# Substitutions in a minibinder against 7-cyano-7-deazaguanine reductase

The target is an NADPH-dependent 7-cyano-7-deazaguanine reductase from the Bacteroidota/Chlorobiota group. The site combines a helical face, rich in lysine, with neighbouring strands and loops that expose both hydrophobic and polar side chains.

Target sequence: MDLKSNIVDPYIGQTAEGKKIEFESTDSIEKGELKVFKFNSINQYIKIHTKEFIAVCPFSGLPDVAKIKIEYYPEGKVALELKSLKYYLISFKNVGIYQEEVTKRIHNDLKEILKTKKIRITSKYNVRGGLYTTCIEGKL

Starting minibinder, 67 residues: VDYFSDRRFSLEDLRKLGPYFDPEVREILAQAARDNEWMSLYAVAVLVERYSKDPAALRAAAERILQ

Co-folded model of the target and the binder:
């Protein structure tokens, strides 16, 4: 039995054929807002968390809210500037993106600017259909 | 809207903003003022920004979060 129809395109509602897109693409995520400052300690454990995260479900067009936790060791000799992190997270507010991809995207973007392999992103989403989802990307 | 506030949307907030909303929108936001760990002031701000001119969409969005 071939693998078929069990794989869905989470972005099927987006089109360039003159049809209106209900949400923004992931290109609207403002990776360029992220800033770091020099910080000379590779041993400090840094944990940042917020309950102020929202994006758009690509399937329903309705909001998904999450608690985001960011954990890292500053092996790259830089630390994350928190105001810029907040603006980066705000840039997701109108973006159509599934919960799993949010977590992966945040991990990739932060790993790049922090220049560390010891970084972990956890997202905890509110209920959908009686299910609570926790997504974890990366390790410390 | 103050995106840097880490506090819950309250009835006090609704009282101050209420004159600017249709009655249906005010009712939806009144439900959001109840204690709910997911309905932060930030979440309310985003919902209002995106949906305030479409009360049916605002209700659907709020109900999705308030479960």
């Amino acid at each position: 039995m071939d693998l078929k129809s069990n794989i869905v395109d989470p972005y099927i509602g987006q089109t360039a054929e003159g049809k209106k897109i209900e949400f923004e693409s992931t290109d609207s995520i403002e990776k360029g807002e992220l800033k770091v400052f020099k910080f000379n300690s590779i041993n400090q454990y840094i944990k940042i968390h917020t309950k102020e995260f929202i994006a758009v479900c690509p399937f329903s067009g309705l909001p998904d809210v999450a608690k985001i936790k960011i954990e890292y060791y500053p092996e790259g000799k830089v630390a994350l500037e928190l105001k810029s992190l907040k603006y980066y997270l705000i840039s997701f507010k109108n973006v159509g993106i599934y919960q799993e991809e949010v977590t992966k995207r945040i991990h990739n973007d932060l790993k790049e600017i922090l220049k560390t392999k010891k970084i972990r992103i956890t997202s905890k989403y509110n209920v959908r259909g009686g299910l609570y989802t926790t997504c974890i990307e990366g390790k410390l | 809207v103050d995106y840097f506030s880490d506090r819950r949307f309250s009835l006090e907030d609704l009282r101050k903003l209420g004159p600017y909303f249709d009655p249906e929108v005010r009712e939806i936001l009144a439900q959001a003022a109840r204690d709910n760990e997911w309905m932060s002031l930030y979440a309310v701000a985003v919902l209002v920004e995106r949906y305030s001119k479409d009360p049916a969409a605002l209700r659907a969005a709020a109900e999705r979060i308030l479960q």

Every structure and binding effect described here is a computational prediction, not a measurement.

At the outset, binder Tyr3 and Phe4, in the N-terminal loop, lie against the target helix carrying Lys83, Lys86 and Ile90. The binder's helix 3 runs across target Glu52, Ile54 and Lys93, while its helix 4 covers target Leu62, Pro63 and Val65. Each variant is made from, and compared with, the baseline, meaning the best design so far. Substitutions are always in the binder.

## Phe4Leu/Tyr42Asn/Arg50Trp

Given Phe4Leu/Tyr42Asn/Arg50Trp, the variant is expected to bind far more weakly than the baseline. In the starting design, Phe4 rests on target Lys83 and Lys86, and Tyr42 on target Glu52, Ile54 and Ile90. Arg50 hydrogen-bonds to target Asn94 and the Glu22 backbone. The variant cannot be placed reliably on the target, and with three contact residues changed together, none can be singled out.

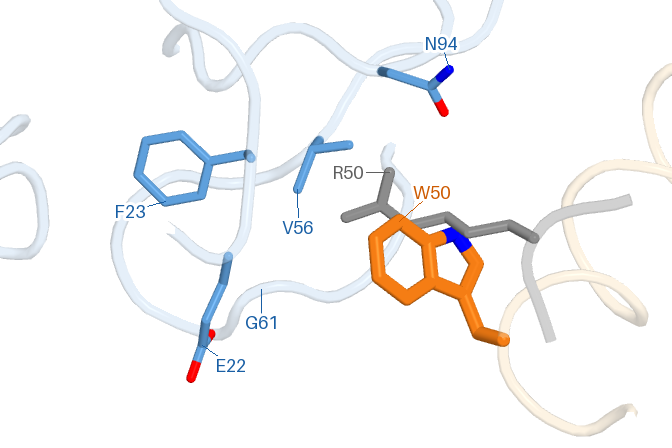
Arg50Trp, overlaid on the earlier pose near target Glu22, Val56 and Asn94, with the old side chain gray, the new one orange and target residues blue. Throughout, dashed lines are the polar contacts of just the one model drawn; the description keeps to bonds found in a majority of the models.

## Ala45Asp

For Ala45Asp, predicted binding is stronger than the baseline's, and the substitution is carried forward. Neither side chain at this helix 3 position holds a steady contact with the target. The additions come elsewhere: binder Tyr3 meets target Tyr87, Arg50 settles against target Asn94, and binder Gln67 hydrogen-bonds to the target's Val127 backbone. A negative charge may suit the neighbourhood of target Lys93, but that is an inference, since no salt bridge appears.

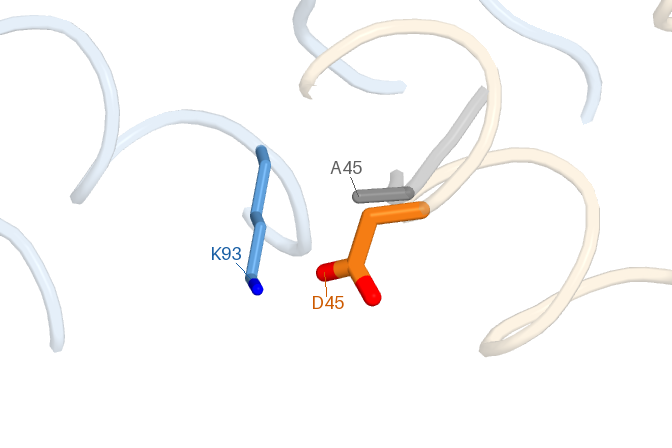
Ala45Asp near target Lys93, with the old binder overlaid on the new pose.

## Glu24Asn/Asn36Ser/Leu58Ala

I read Glu24Asn/Asn36Ser/Leu58Ala as a large predicted gain for binding, and it becomes the baseline. None of the three original residues has a steady contact. Now, in helix 2, Asn24 lies against target Leu62 and Ser36 grazes target Lys51 and Lys67, while Ala58 in helix 4 remains out of contact.

The binder also shifts. Its Ile28 reaches target Leu62, Phe4 trades target Leu82 for Tyr87, and Tyr3 leaves Tyr87 and gains a backbone hydrogen bond with target Lys86. Binder Tyr42 comes off target Ile54. Better coverage of the hydrophobic Leu62 may explain the gain, though the credit belongs to the set.

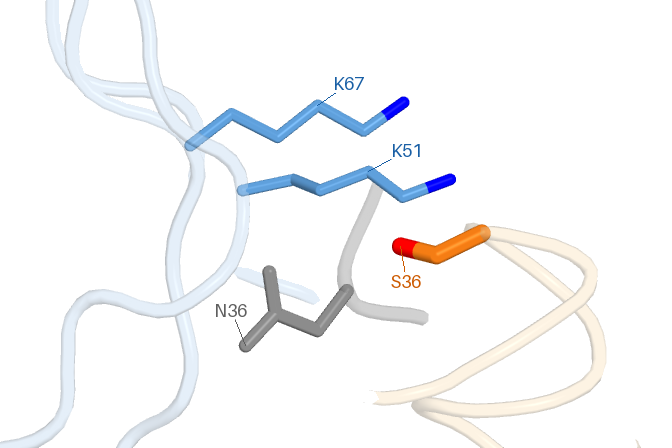
Asn36Ser near target Lys51 and Lys67, with the old binder overlaid on the new pose.

## Ala33Val/Leu47Phe/Glu63Asp

Modelled binding by Ala33Val/Leu47Phe/Glu63Asp trails that of the baseline. Binder positions 33 and 63 have no steady contact before or after. Leu47, in helix 3, sits on target Pro63, and phenylalanine fails to keep that contact. Binder Asn24 also loses target Leu62, and Tyr42 loses target Glu52. I suspect the ring fits poorly, but this variant cannot separate the three changes.

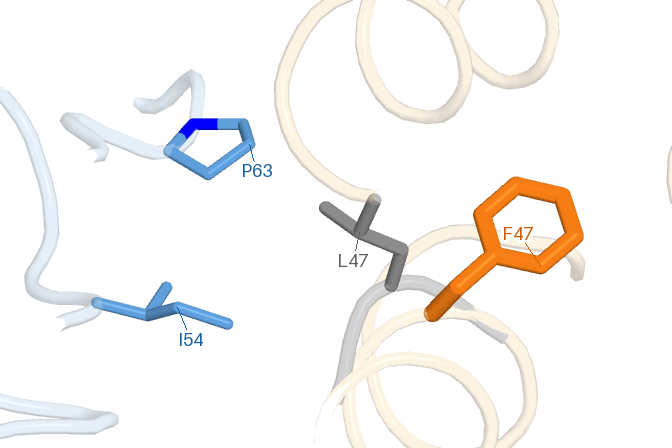
Leu47Phe beside target Ile54 and Pro63.

## Phe4Tyr/Tyr42Asp/Tyr51Asp

With Phe4Tyr/Tyr42Asp/Tyr51Asp, the variant is expected to fall far short of the baseline. Tyr4 loses phenylalanine's contacts with target Lys83, Lys86 and Tyr87, and Asp51 gives up the tyrosine's hold on target Leu62 and Pro63. Asp42 keeps target Ile90 and forms a salt bridge with Lys86, but no longer touches Glu52 or Lys93. The new ion pair, even with a few added contacts elsewhere, apparently cannot repay so much lost aromatic packing.

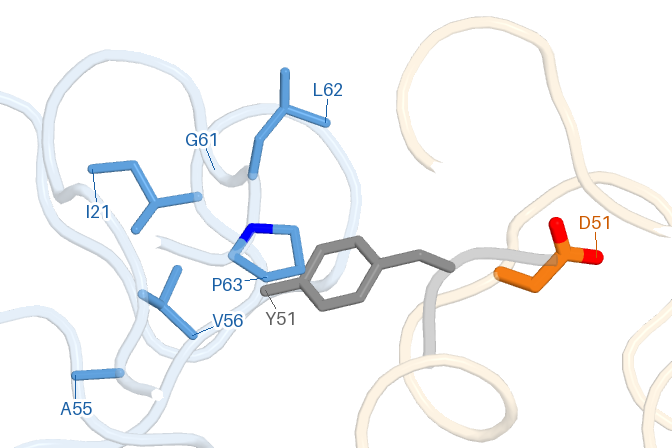
Tyr51Asp beside target Gly61, Leu62 and Pro63.

## Phe4Tyr/Val46Ile/Tyr51Phe

The Phe4Tyr/Val46Ile/Tyr51Phe variant has much weaker predicted binding than the baseline, conservative as it looks. Ile46 still touches target Ile54 and Lys93, and Phe51 still covers target Leu62 and Pro63. Tyr4, however, retains only Lys83 of its three target partners. That makes the added hydroxyl my first suspect, although a retained contact at binder position 46 or 51 does not guarantee an equally good fit.

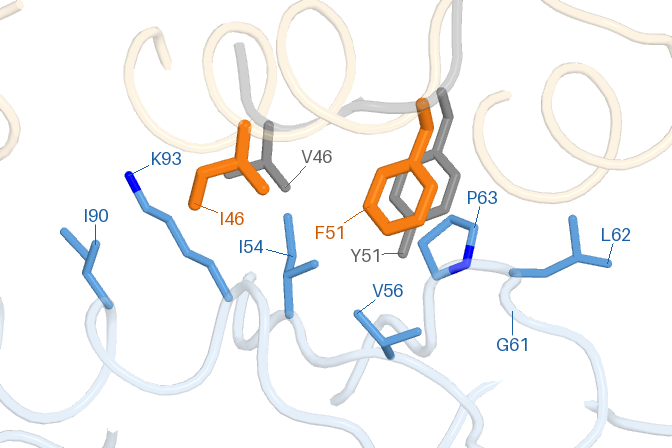
Tyr51Phe and Val46Ile with target Ile54, Leu62, Pro63 and Lys93.

## Phe4Glu/Val25Glu/Ile28Trp

As I see it, Phe4Glu/Val25Glu/Ile28Trp is a large predicted loss. Glu4 replaces the ring's packing with a salt bridge to target Lys83. Val25 only brushes target Leu62, and Glu25 is similarly marginal, near target Lys19, Ile21 and Leu62. Trp28 keeps isoleucine's contacts with target Leu62 and Pro63, adding Val65 and a hydrogen bond to the Pro63 backbone, while binder Asn24 loses Leu62. Whatever the tryptophan offers may be masked by the two glutamates.

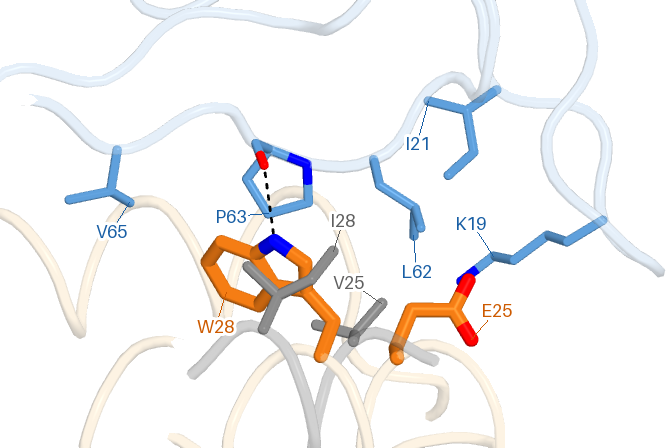
Ile28Trp and Val25Glu with target Lys19, Ile21, Leu62, Pro63 and Val65.

## Leu47Phe

Computed binding by Leu47Phe alone falls far behind the baseline's. The contact with target Pro63 again disappears, and the binder shifts: its Asn24 leaves target Leu62, while Tyr3 and Phe4 rearrange along the target helix. Hydrophobicity is evidently not enough here, and the rigid ring probably cannot sit where the branched leucine does. The contacts do not explain why the loss is greater than in Ala33Val/Leu47Phe/Glu63Asp.

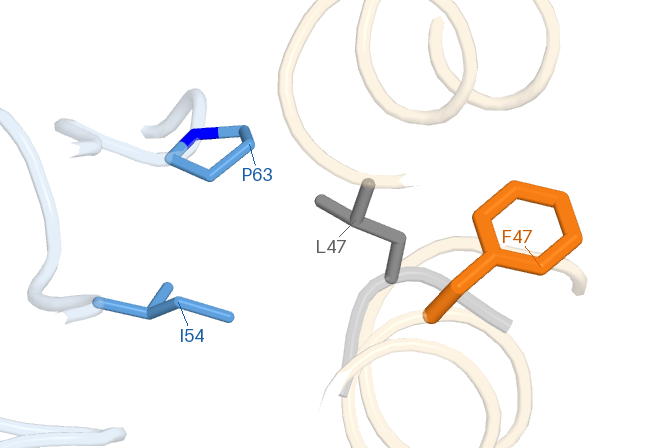
Leu47Phe on its own, beside target Ile54 and Pro63.

## Tyr42Glu

Given Tyr42Glu, binding is expected to drop well below the baseline. Tyrosine spans target Glu52, Ile90 and Lys93, whereas glutamate holds none of them. A broad ring can lie on the isoleucine and on the aliphatic stems of both charged residues. A carboxylate offers little such surface and may be repelled by target Glu52.

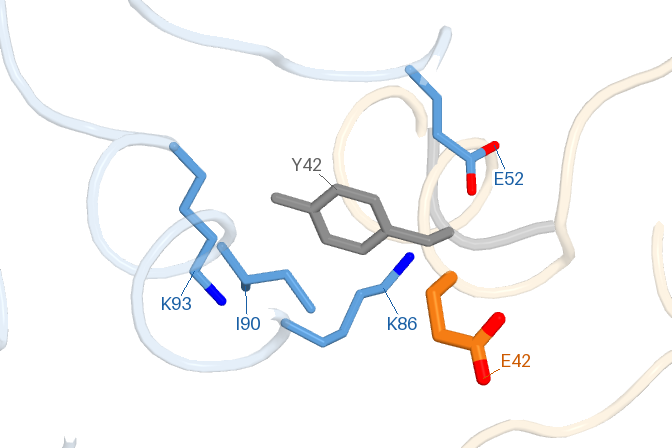
Tyr42Glu among target Glu52, Lys86, Ile90 and Lys93.

## Arg26Leu

For Arg26Leu, modelled binding is weaker than the baseline's. Neither residue at this helix 2 position makes steady contact with the target, so the contacts offer no explanation. An effect on the binder's own fold or charge is possible.

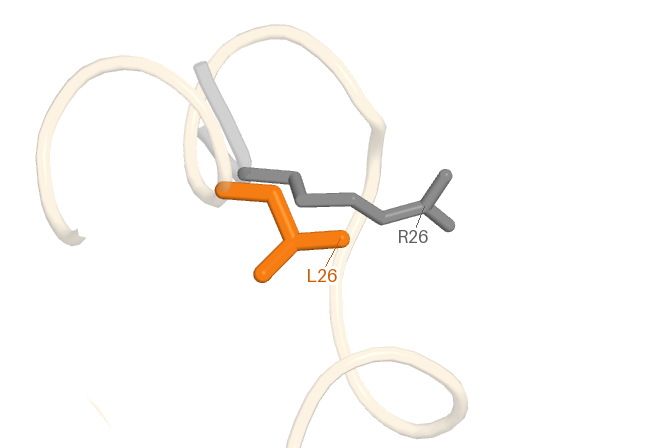
Arg26Leu, with no target residue close enough to be drawn.

## Phe4Gln

I take Phe4Gln to be a major predicted loss for binding. Phenylalanine nestles against target Lys83, Lys86 and Tyr87, and glutamine only skims them. This substitution isolates the position, and suggests that the two lysines serve here as hydrocarbon walls, favouring a nonpolar ring over a polar partner for their charged tips.

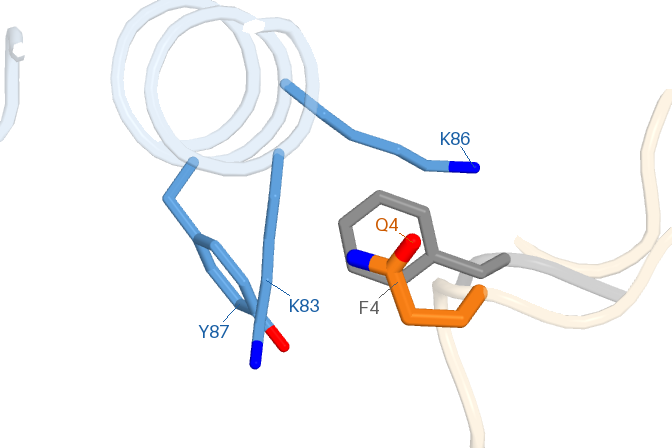
Phe4Gln among target Lys83, Lys86 and Tyr87.

## Leu47Asp

Predicted binding by Leu47Asp lags far behind the baseline, and no dependable bound arrangement emerges. Putting a carboxylate where leucine meets target Pro63 would strip water from a charge without an obvious partner. Together with the phenylalanine result, this suggests the position needs both nonpolar character and a particular shape.

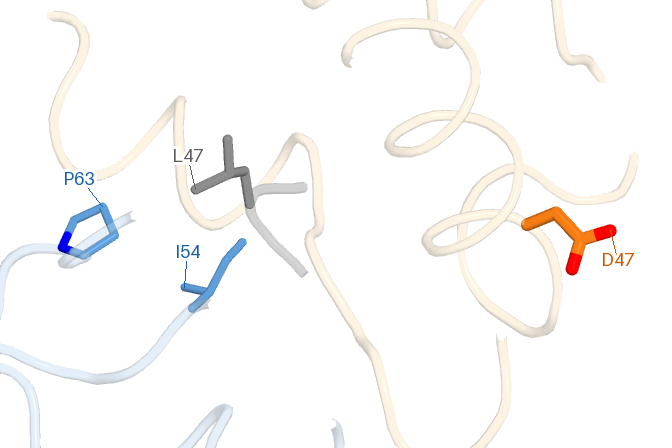
Leu47Asp, overlaid on the earlier pose beside target Ile54 and Pro63.

## Ser36Asn

With Ser36Asn, the variant is expected to bind about as well as the baseline, which keeps its serine. The restored asparagine turns a glancing approach to target Lys51 and Lys67 into packing and a backbone hydrogen bond with Lys51, to no clear benefit. The earlier gain from Glu24Asn/Asn36Ser/Leu58Ala therefore probably owes more to one or both of the other substitutions.

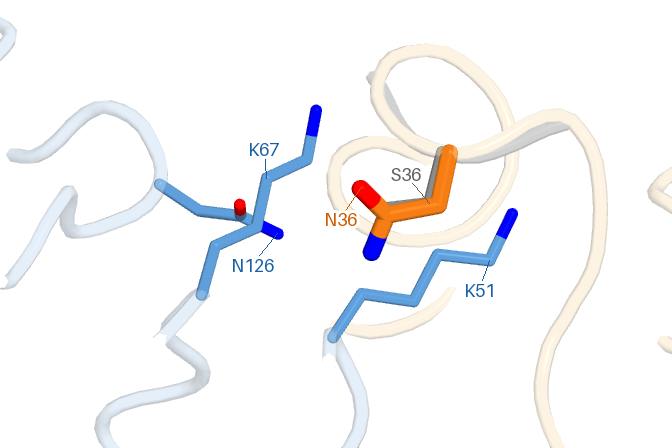
Ser36Asn near target Lys51, Lys67 and Asn126.

## Phe4Leu/Trp38His/Leu47Phe

The Phe4Leu/Trp38His/Leu47Phe variant is computed to bind much more weakly than the baseline. It adopts a different pose, with Leu4 off the target helix and Phe47 off target Pro63. In the loop before the binder's helix 3, His38 exchanges tryptophan's packing on target Lys51 for a backbone hydrogen bond with target Asn126. Leu47Phe is costly by itself, so we learn little about the other two.

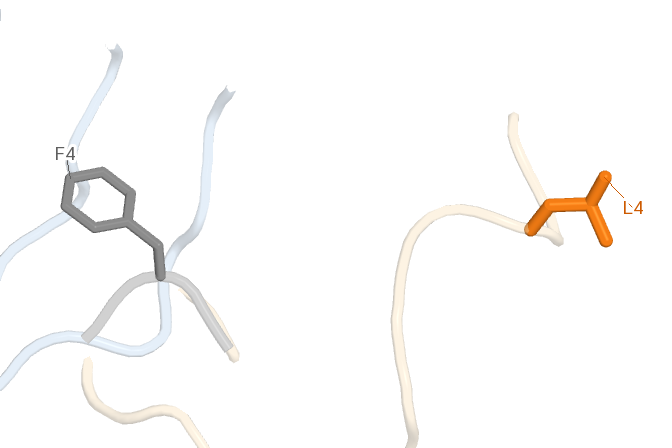
Phe4Leu, with the old binder overlaid on the new pose and no target residue close enough to be drawn.

## Asp35Glu/Arg50Ile/Tyr51His

To my eye, Asp35Glu/Arg50Ile/Tyr51His is a large setback for predicted binding. Asp35 hydrogen-bonds to target Tyr132, while the longer Glu35 only grazes target Lys67 and Asn126. Arg50 lies on target Val56 and hydrogen-bonds to Asn94 and the Glu22 backbone. Ile50 touches target Lys93 and Asn94, but its side chain cannot make such bonds. His51 stays on target Leu62 and Pro63. The lost hydrogen bonds are a plausible cause, though no substitution is isolated.

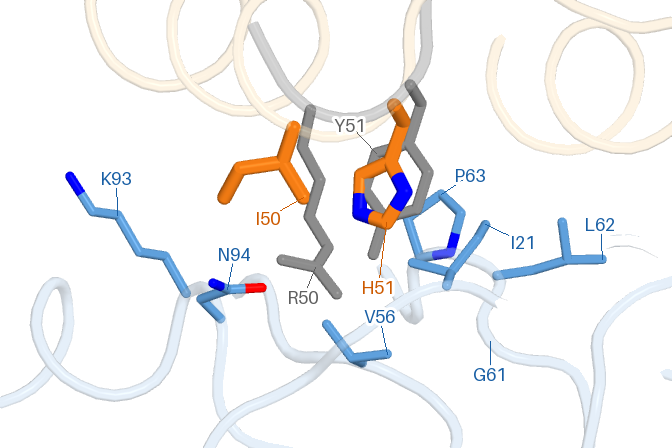
Tyr51His and Arg50Ile with target Val56, Leu62, Pro63, Lys93 and Asn94.

## Asn24Asp/Leu47Asp/Arg50Tyr

Modelled binding by Asn24Asp/Leu47Asp/Arg50Tyr is far poorer than the baseline's, and the binder finds no convincing placement. The variant puts charges at positions that touched target Leu62 and Pro63, and removes the arginine that bridged target Glu22 and Asn94. Leu47Asp alone has the same effect, so the other two cannot be judged.

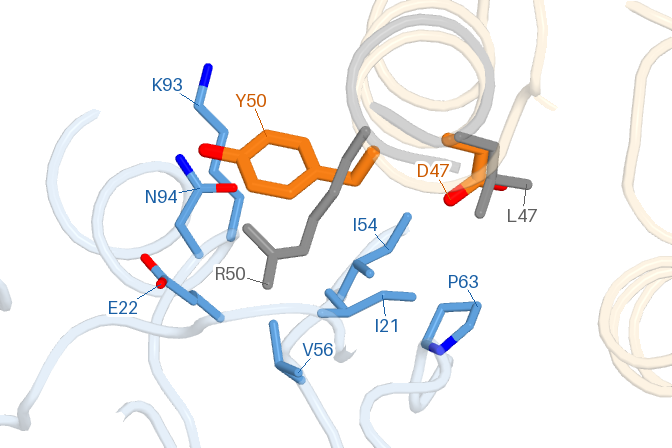
Arg50Tyr and Leu47Asp, overlaid on the earlier pose with target Glu22, Ile54, Pro63 and Asn94.

## Leu14Val/Leu29Ala/Ala33Val

Given Leu14Val/Leu29Ala/Ala33Val, the variant is expected to surpass the baseline, and all three are kept. Binder position 14 is in helix 1, and 29 and 33 are in helix 2. None has a steady target contact before or after, so direct contacts do not explain the gain. Repacking within the binder may present its binding face better.

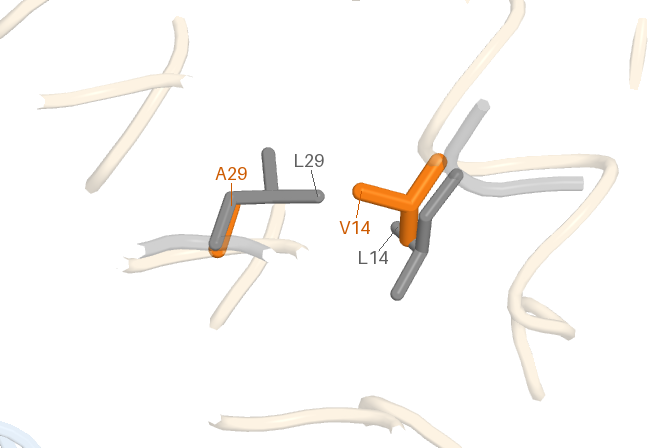
Leu14Val and Leu29Ala, with no target residue close enough to be drawn.

## The resulting design

The best design overall combines Ala45Asp, Glu24Asn/Asn36Ser/Leu58Ala and Leu14Val/Leu29Ala/Ala33Val. It is predicted to bind far better than the starting design, with a confidently modelled interface.

Final sequence: VDYFSDRRFSLEDVRKLGPYFDPNVREIAAQAVRDSEWMSLYAVDVLVERYSKDPAAARAAAERILQ

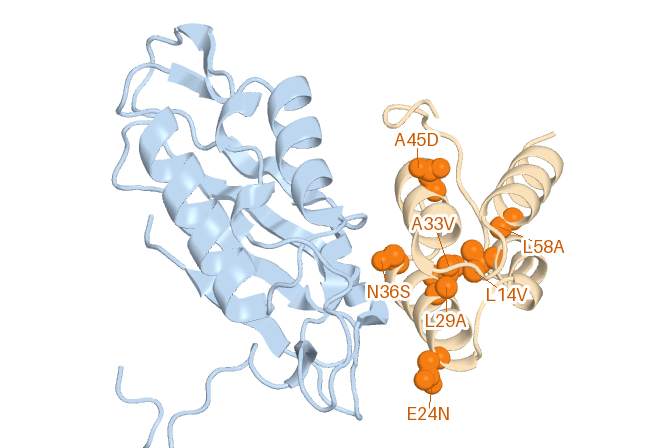
The whole final complex, with the target pale blue, the binder pale orange and side chains that differ from the start shown as orange spheres.

## What this target wants from a binder

The predictions favour three binder side chains most clearly, each supported by single substitutions. Position 4 suits a nonpolar aromatic ring against target Lys83, Lys86 and Tyr87. Position 42 suits a tyrosine across target Glu52, Ile90 and Lys93. Position 47 suits a leucine on target Pro63, where both phenylalanine and aspartate fare badly.

Around these, binder Asn24, Ile28 and Tyr51 cover the target's Leu62 and Pro63 patch, and Val46 rests on target Ile54 and Lys93. Arg50 supplies a long hydrogen-bond donor for target Asn94 and the Glu22 backbone. These look worth keeping, though their replacements are only tested in combination. Binder position 36, at the rim, accepts serine or asparagine.

The predictions argue against trading aromatic packing for salt bridges to the target's lysines, and against placing charge on its hydrophobic patch. They favour preserving the central contacts and exploring positions with no steady contact, where all the retained substitutions began, although Arg26Leu shows that such changes can also weaken predicted binding.